Engineer: The target is isopentenyl-diphosphate Delta-isomerase from Alphaproteobacteria: MITRAEGLDDTPIRRKGRHPPDEQNLILVDANDRAVGSAGKLIVHQRNMRHRAISVLIFDSAGRMLLQRRSAAKYHSGGLWTNACCSHPRPGESPAHAAERRLGEEMGFVVPLSFVCRFQYGAPVGNGLWENEIVHVFSGLYDGEIVPDADGADDFRWQALASIRDDIATRADHYTAWFRLYEKASWFEKQRQAAVP

The starting nanobody, numbered sequentially along its chain, is: QVQLQESGGGLVQPGGSLRLSCAASGSDISDYIMGWYRQAPGKQREQVATINRRGKAYYADSVKGRFTISRDNAKNTVYLQMNSLKPEDTAVYYCNARAITYDGKIISSWGQGTQVTVSS

Backbone model:
């Protein structure tokens, strides 16, 4: 857990952007999102174990969503487009804190985040691996410059939600399995309707 | 607070090369995302390239394949190798250091800039 240090208001966070490439352990959960243990990231995906995750949706004031393209070097879903931040809380870390921490670590900015929903999904993600997650989804607003600190992303873009829907309809295989599921969900539709001028 | 000084600009013919340097003092750049920006006459300043604390680089489409950003944390210096230069690359080039603080603020420091002119 990254603890905010008193008296260091203008000092760069020395650990931000210098974290290990992988999180060590994921929080295993039951169907009711109760923590039941922990396990390593690879084993969790190999054995299709249900675990807790976070996902962050970032919008600008024009209502466009920030997307990232996952690095080709990722062991699953490389080269695919998805929302701004997807990650996992550490054991003992709240989803809200994990969302704020990972957004800052990956995208180089921090904004207030609002809880949107809890979303459970399971999907094959290639190479014999599976995602089986209860995802805590958050949203936030940011109009600033994108200066990413993420090793796991190769590209970024702002895209209107209607354009995202059209793009998924014709090129679904360019998007991550979970993002395609998000796009179908009723809570995502509410975000799109709110963003249309 | 980090202070930045650019060098290496100049006049070069189309197709030529230049290497810009950005020497930092006052802080260790290992804690910063470093970047090169440029501003041409009559245009807004634009991001050219950034390099994160672990060495991963991102480039504007207009320079991808021609420019390379690198960092040498031991020398507290960042570089921009510019190859295959075009007249539209003419601009003042600025070095930037950016970080997030413990209280979530974005801090950003700029150099004074170095002129690059690409002309026959």
């Amino acid at each position: 857990m990254i603890t905010r240090a008193e008296g260091l208001d203008d000092t760069p966070i020395r650990r931000k952007g210098r974290h290990p490439p992988d999180e060590q352990n994921l929080i295993l959960v039951d169907a009711n999102d109760r923590a039941v243990g922990s396990a390593g990231k690879l084993i969790v995906h190999q054995r299709n174990m249900r675990h807790r995750a976070i996902s962050v949706l970032i919008f600008d004031s024009a209502g466009r969503m920030l997307l990232q393209r996952r690095s080709a070097a990722k062991y699953h879903s490389g080269g695919l487009w998805t929302n701004a931040c997807c990650s996992h809380p550490r054991p003992g870390e709240s989803p809200a804190h994990a969302a704020e921490r990972r957004l800052g670590e990956e995208m180089g900015f921090v904004v207030p985040l609002s809880f949107v929903c809890r979303f459970q999904y399971g999907a094959p993600v290639g190479n014999g691996l599976w995602e089986n997650e209860i995802v805590h989804v958050f949203s936030g607003l940011y109009d600033g410059e994108i200066v990413p600190d993420a090793d796991g992303a190769d590209d970024f873009r702002w895209q209107a939600l209607a354009s995202i829907r059209d793009d998924i309809a014709t090129r679904a295989d360019h998007y991550t399995a979970w993002f395609r599921l998000y796009e179908k969900a009723s809570w995502f539709e509410k975000q799109r309707q709110a963003a249309v001028p | 607070q980090v202070q930045l000084q650019e060098s290496g600009g100049g006049l070069v013919q189309p197709g030529g090369s230049l290497r810009l340097s950005c020497a930092a003092s006052g802080s260790d750049i290992s804690d910063y995302i470093m970047g090169w920006y440029r501003q041409a006459p009559g245009k807004q300043r634009e991001q050219v390239a950034t390099i994160n604390r672990r060495g991963k680089a991102y480039y504007a489409d207009s320079v991808k394949g021609r420019f390379t950003i690198s960092r040498d944390n031991a020398k507290n210096t960042v570089y921009l190798q510019m190859n295959s230069l075009k007249p539209e690359d003419t601009a003042v080039y600025y070095c930037n250091a950016r970080a997030i603080t413990y209280d979530g603020k974005i801090i950003s420091s700029w150099g004074q800039g170095t002129q690059v002119t690409v002309s026959s």

Analyst: All structures and binding changes here are computed predictions, not measurements.

Engineer: Does R53L weaken the interaction with the target?

Analyst: Yes, it is predicted to weaken it greatly. The binder's Arg53, in CDR2, forms a salt bridge with target Asp149, hydrogen-bonds to the Ile13 backbone and rests against Lys16. Leucine can make neither polar link, and the variant has no reliable pose.

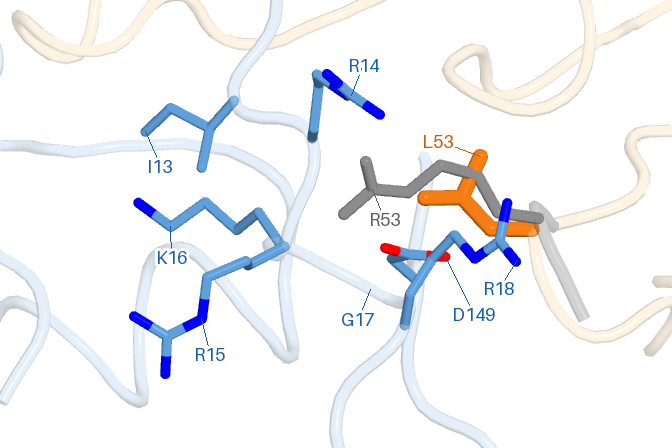
R53L overlaid on the earlier pose near target Lys16 and Asp149, with the old side chain gray, the new orange and target residues blue. In every panel, a dashed line is a polar contact in that particular model; the text counts only contacts that most of the models share.

Engineer: Does K56Y make a better binder than the current lead?

Analyst: No, a far poorer one in the prediction. Lys56, also in CDR2, lies against target Asp151 and pairs with Asp154. Tyrosine brings a bulky neutral ring to this acidic patch, which may explain why no convincing complex emerges.

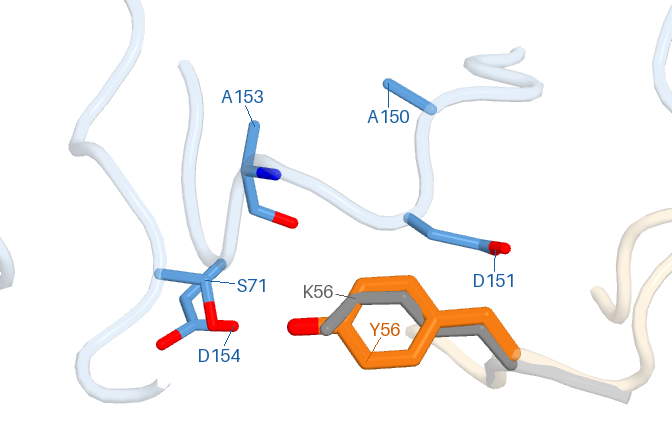
K56Y overlaid on the earlier pose near target Asp151 and Asp154.

Engineer: What is your verdict on R53H?

Analyst: Unfavourable; predicted binding falls sharply and the pose is uncertain. Histidine is shorter than arginine and mostly uncharged, so it probably cannot sustain the salt bridge to target Asp149.

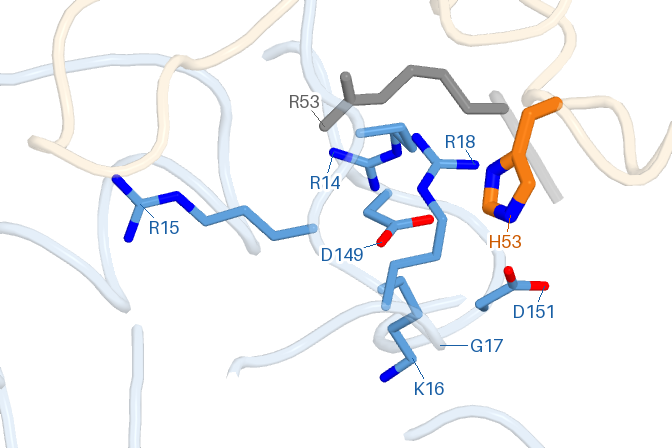
R53H near target Lys16 and Asp149.

Engineer: Is R53E an improvement?

Analyst: No, a large predicted regression, without a dependable pose. Glutamate reverses the charge facing target Asp149, presumably turning attraction into repulsion.

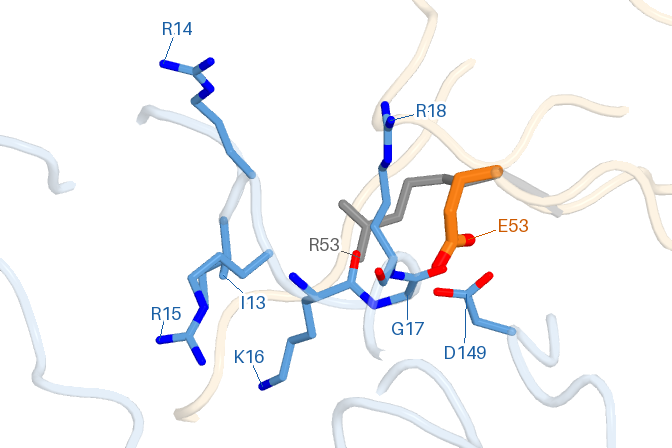
R53E overlaid on the earlier pose near target Lys16 and Asp149.

Engineer: Does R53Y leave affinity intact?

Analyst: No, expected affinity drops steeply, and the binder's placement is unresolved. Tyrosine offers size and a hydrogen-bonding group, but apparently neither replaces a positive charge beside target Asp149.

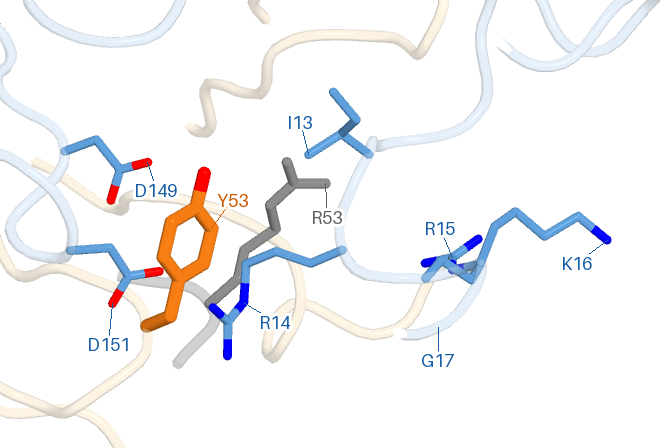
R53Y near target Ile13, Lys16 and Asp149.

Engineer: Does I33F weaken the interaction?

Analyst: Yes, severely, according to the model. Ile33, in CDR1, sits against target Val147 and Asp149. Phenylalanine is also hydrophobic, so its larger, rigid ring may simply not fit, though no trustworthy pose is available to confirm that.

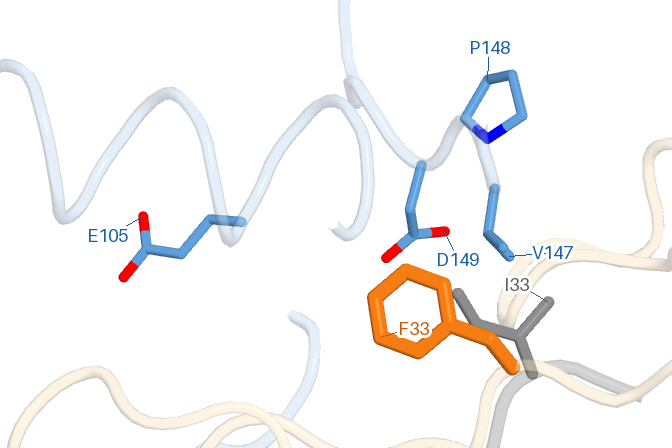
I33F near target Val147 and Asp149.

Engineer: Is the R54N version a better binder?

Analyst: No, it is predicted to be much poorer, with no settled pose. Arg54, in CDR2, hydrogen-bonds to the backbone of target Asp149 and both contacts and forms a salt bridge with Asp151. Asparagine may be too small to cover that surface.

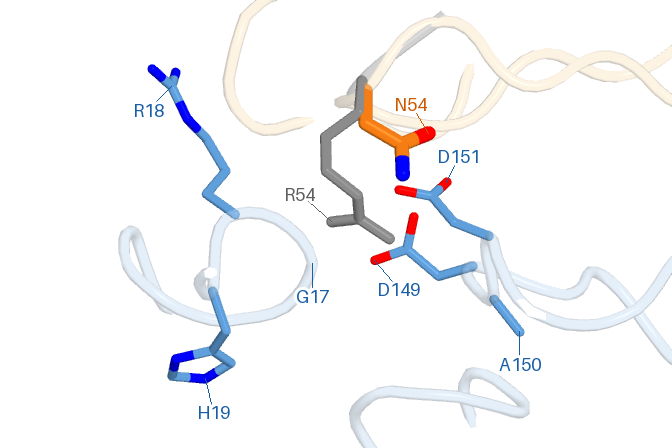
R54N overlaid on the earlier pose near target Asp149 and Asp151.

Engineer: How would you judge R54E together with D103E?

Analyst: Unfavourable; computed binding plunges and no clear complex forms. Glu54 would put an acid against target Asp151, while Asp103, in CDR3, only grazes target Asp9 and its replacement stays acidic. Repulsion at 54 is plausible, but this step cannot separate the substitutions.

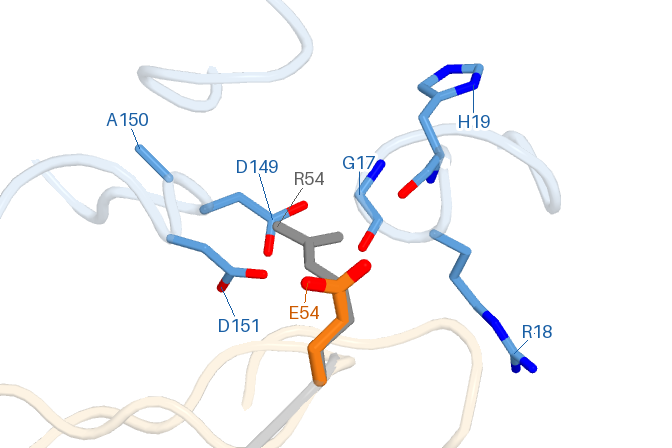
R54E overlaid on the earlier pose near target Asp149 and Asp151.

Engineer: Does R53Q improve binding?

Analyst: No, the prediction is a major regression with an uncertain pose. Glutamine can donate hydrogen bonds but is neutral, again suggesting that target Asp149 needs a charged partner.

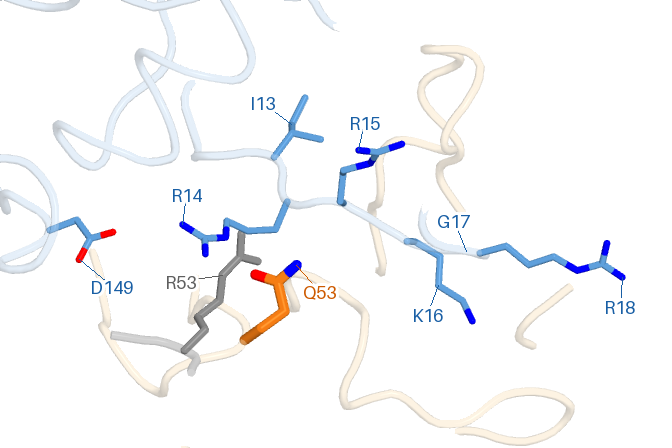
R53Q near target Ile13, Lys16 and Asp149.

Engineer: Does affinity hold with S30L and R54D?

Analyst: No, predicted affinity drops heavily, leaving no credible pose. Ser30, in CDR1, only brushes target Arg18, whereas Asp54 would replace the salt bridge to Asp151 with like charges. That seems the likelier cause, though leucine's effect is not isolated.

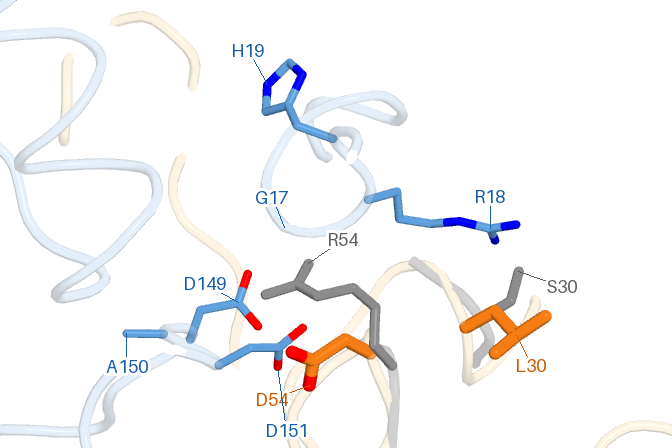
The S30L and R54D variant overlaid on the earlier pose near target Asp149 and Asp151.

Engineer: Do D31E and Y58D together weaken the interaction?

Analyst: Yes, the modelled interaction is far weaker and the pose unreliable. Asp31, in CDR1, touches target Arg14, and glutamate keeps its charge. Tyr58, in CDR2, lies against target Pro148, Asp154 and Phe156 and hydrogen-bonds to the Ala150 and Ala153 backbones. Aspartate removes that ring and adds an acid near Asp154, a likely cost, but either substitution could contribute.

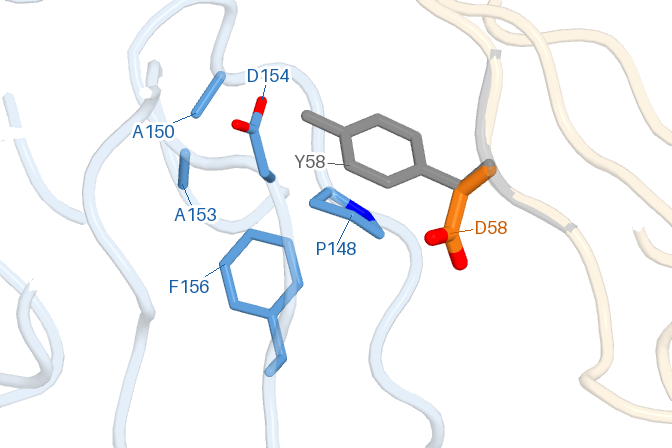
Y58D overlaid on the earlier pose near target Pro148, Asp154 and Phe156.

Engineer: Does R53K bind better than the current lead?

Analyst: No, they are predicted to be on par, so Arg53 stays. Lysine keeps the salt bridge to target Asp149 while losing the Ile13 hydrogen bond and Lys16 contact. Set beside the other replacements, this suggests that positive charge matters most here.

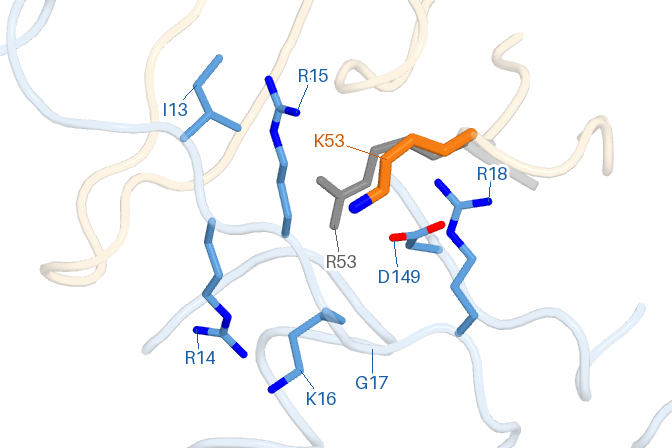
R53K near target Ile13, Lys16 and Asp149.

Engineer: What is the verdict on K56I?

Analyst: Unfavourable; predicted binding goes down. Isoleucine gives up the contacts with target Asp151 and Asp154 and finds no lasting partner. Binder Thr50 also loses target Val147, and binder Ile100 loses Gly108 and Phe109, so the lysine may help seat the wider interface.

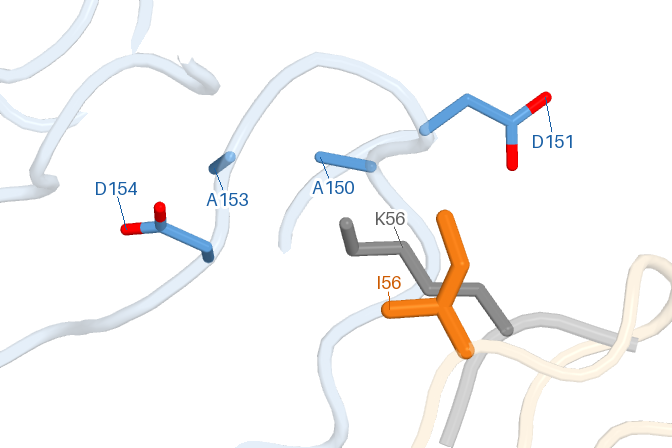
K56I near target Asp151 and Asp154.

Engineer: Does D103R represent an improvement?

Analyst: Yes, a predicted improvement, and it becomes the current lead. Where Asp103 scarcely reached target Asp9, arginine rests on Thr11. Binder Lys105 now touches target Asp9, and Arg54 touches Lys16. Removing a negative charge near Asp9 may let CDR3 settle closer.

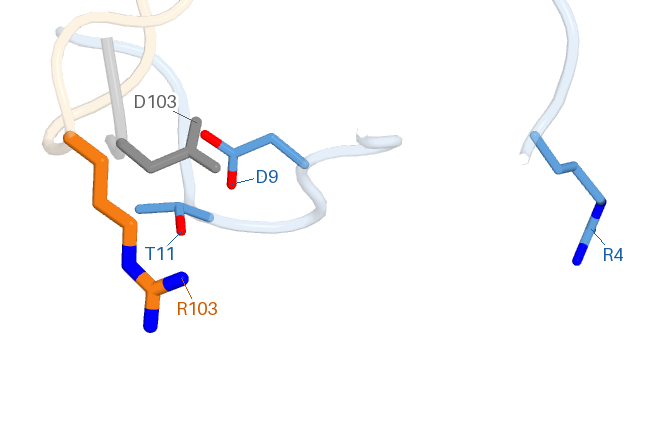
D103R near target Asp9 and Thr11.

Engineer: Do R53I and R98I together leave affinity intact?

Analyst: No, computed affinity falls a long way, with no secure pose. In the current lead, Arg53 binds target Asp149 and the Arg14 backbone, while Arg98, in CDR3, hydrogen-bonds to the Gly108 backbone and contacts Val147. Isoleucine side chains cannot make those polar links. Losing Arg53 could be enough, so Arg98's importance remains unclear.

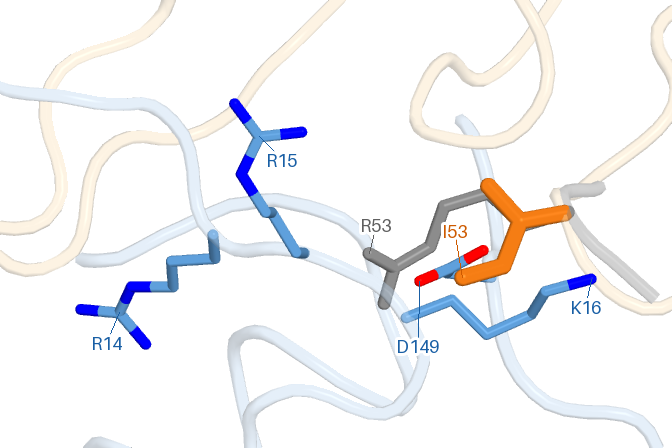
R53I overlaid on the earlier pose near target Arg14 and Asp149.

Engineer: Does combining R54H with Y102F weaken the interaction?

Analyst: No, it is predicted to tighten, and both substitutions join the current lead. Arg54 was touching target Lys16 and Asp151; histidine contacts Ala150 and Asp151 and hydrogen-bonds to the Asp149 backbone. In CDR3, Tyr102 lay against target Pro12, Ile13 and Arg14. Phenylalanine sheds those contacts, and its backbone hydrogen bond shifts from Pro12 to Thr11.

Elsewhere, binder Arg98 gains a salt bridge to target Glu145, and Asn52 trades a hydrogen bond with Asp151 for one with the Pro148 backbone. Lys56 and Tyr58 lose bonds to the target backbone. Neither substitution can take sole credit, but position 54 evidently can do without a full positive charge.

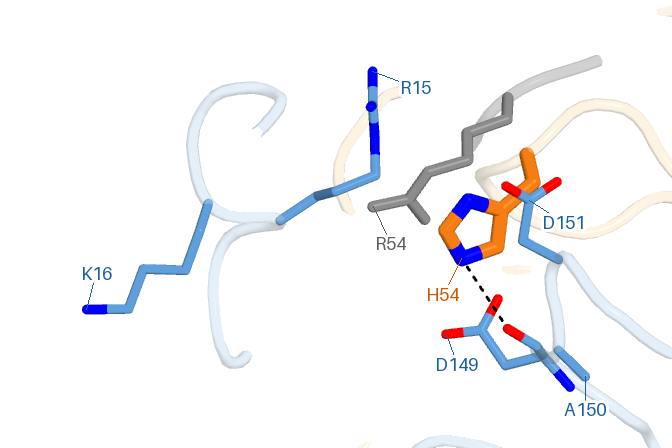
R54H near target Asp149, Ala150 and Asp151.

Engineer: Is the R103K version a better binder?

Analyst: Yes, it is predicted to be better and becomes the current lead. Arg103 had come to form a salt bridge with target Asp9, while lysine lies against Thr11 instead. Both are positive, and this exchange of contacts does not explain the gain.

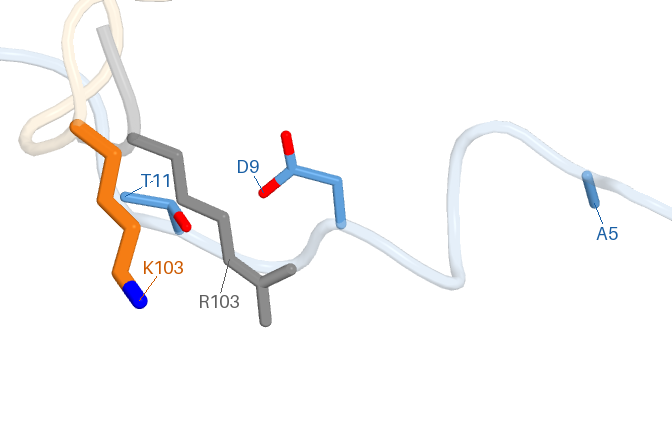
R103K near target Asp9 and Thr11.

Engineer: What verdict would you give H54R with G104S?

Analyst: Unfavourable; predicted binding goes down sharply. His54 touches target Lys16, Ala150 and Asp151 and bonds to the Asp149 backbone, whereas arginine keeps only Asp151. The binder's Gly104, in CDR3, skims target Arg14 and Val110; serine contacts Val110 and hydrogen-bonds to target Arg14 and Glu100.

Binder Gln47, Asn52 and Arg53 also gain hydrogen bonds, but Asn52 loses its bond to target Pro148, and Arg53 loses packing and a backbone bond with Asp149. New bonds may not offset a disturbed CDR2. Earlier leads tolerate Arg54, so serine may share the blame.

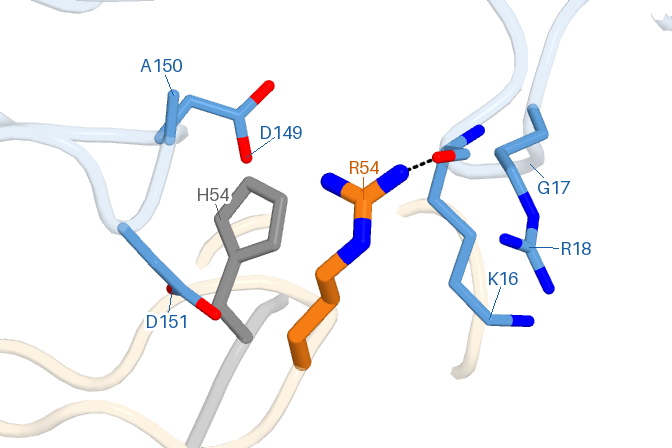
H54R near target Lys16, Asp149 and Asp151.

Engineer: Which design is best overall?

Analyst: The one carrying R54H, Y102F and D103K, with a confidently modelled interface and far better predicted binding than the start: QVQLQESGGGLVQPGGSLRLSCAASGSDISDYIMGWYRQAPGKQREQVATINRHGKAYYADSVKGRFTISRDNAKNTVYLQMNSLKPEDTAVYYCNARAITFKGKIISSWGQGTQVTVSS

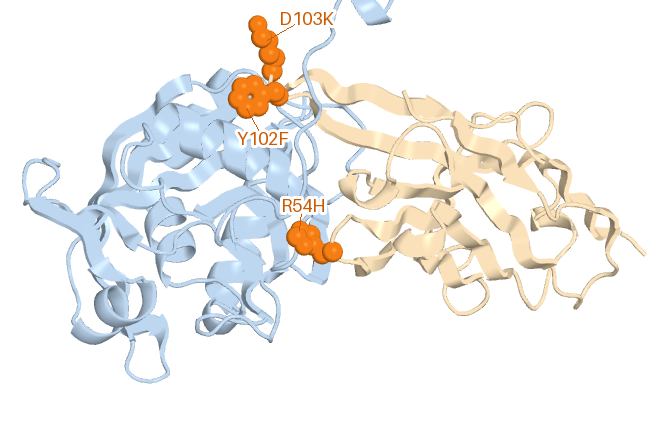
The final complex, with the target pale blue, the binder pale orange and side chains that differ from the start as orange spheres.

Engineer: What does this target want from a binder?

Analyst: The predictions favour positive CDR2 side chains facing its acidic stretch: arginine or lysine at 53 for target Asp149, and lysine at 56 for Asp154. They also favour histidine at 54, tested alongside Phe102, and lysine at 103 near target Thr11, with arginine second.

Binder Ile33 and Tyr58 are worth keeping against target Val147 and Pro148. In CDR3, binder Ile100 and Phe102 make backbone bonds to target Arg14 and Pro12, and Ile100 and Ile106 cover Phe109. Framework Tyr37 and Gln47 hydrogen-bond to target Glu145, though they are untested, as are Ile100 and Ile106.

The predictions argue against neutral or acidic residues at 53, hydrophobic replacements at 56, phenylalanine at 33 and asparagine at 54. Acids at 54 or 58 and serine at 104 also look risky, although those appear only in paired substitutions.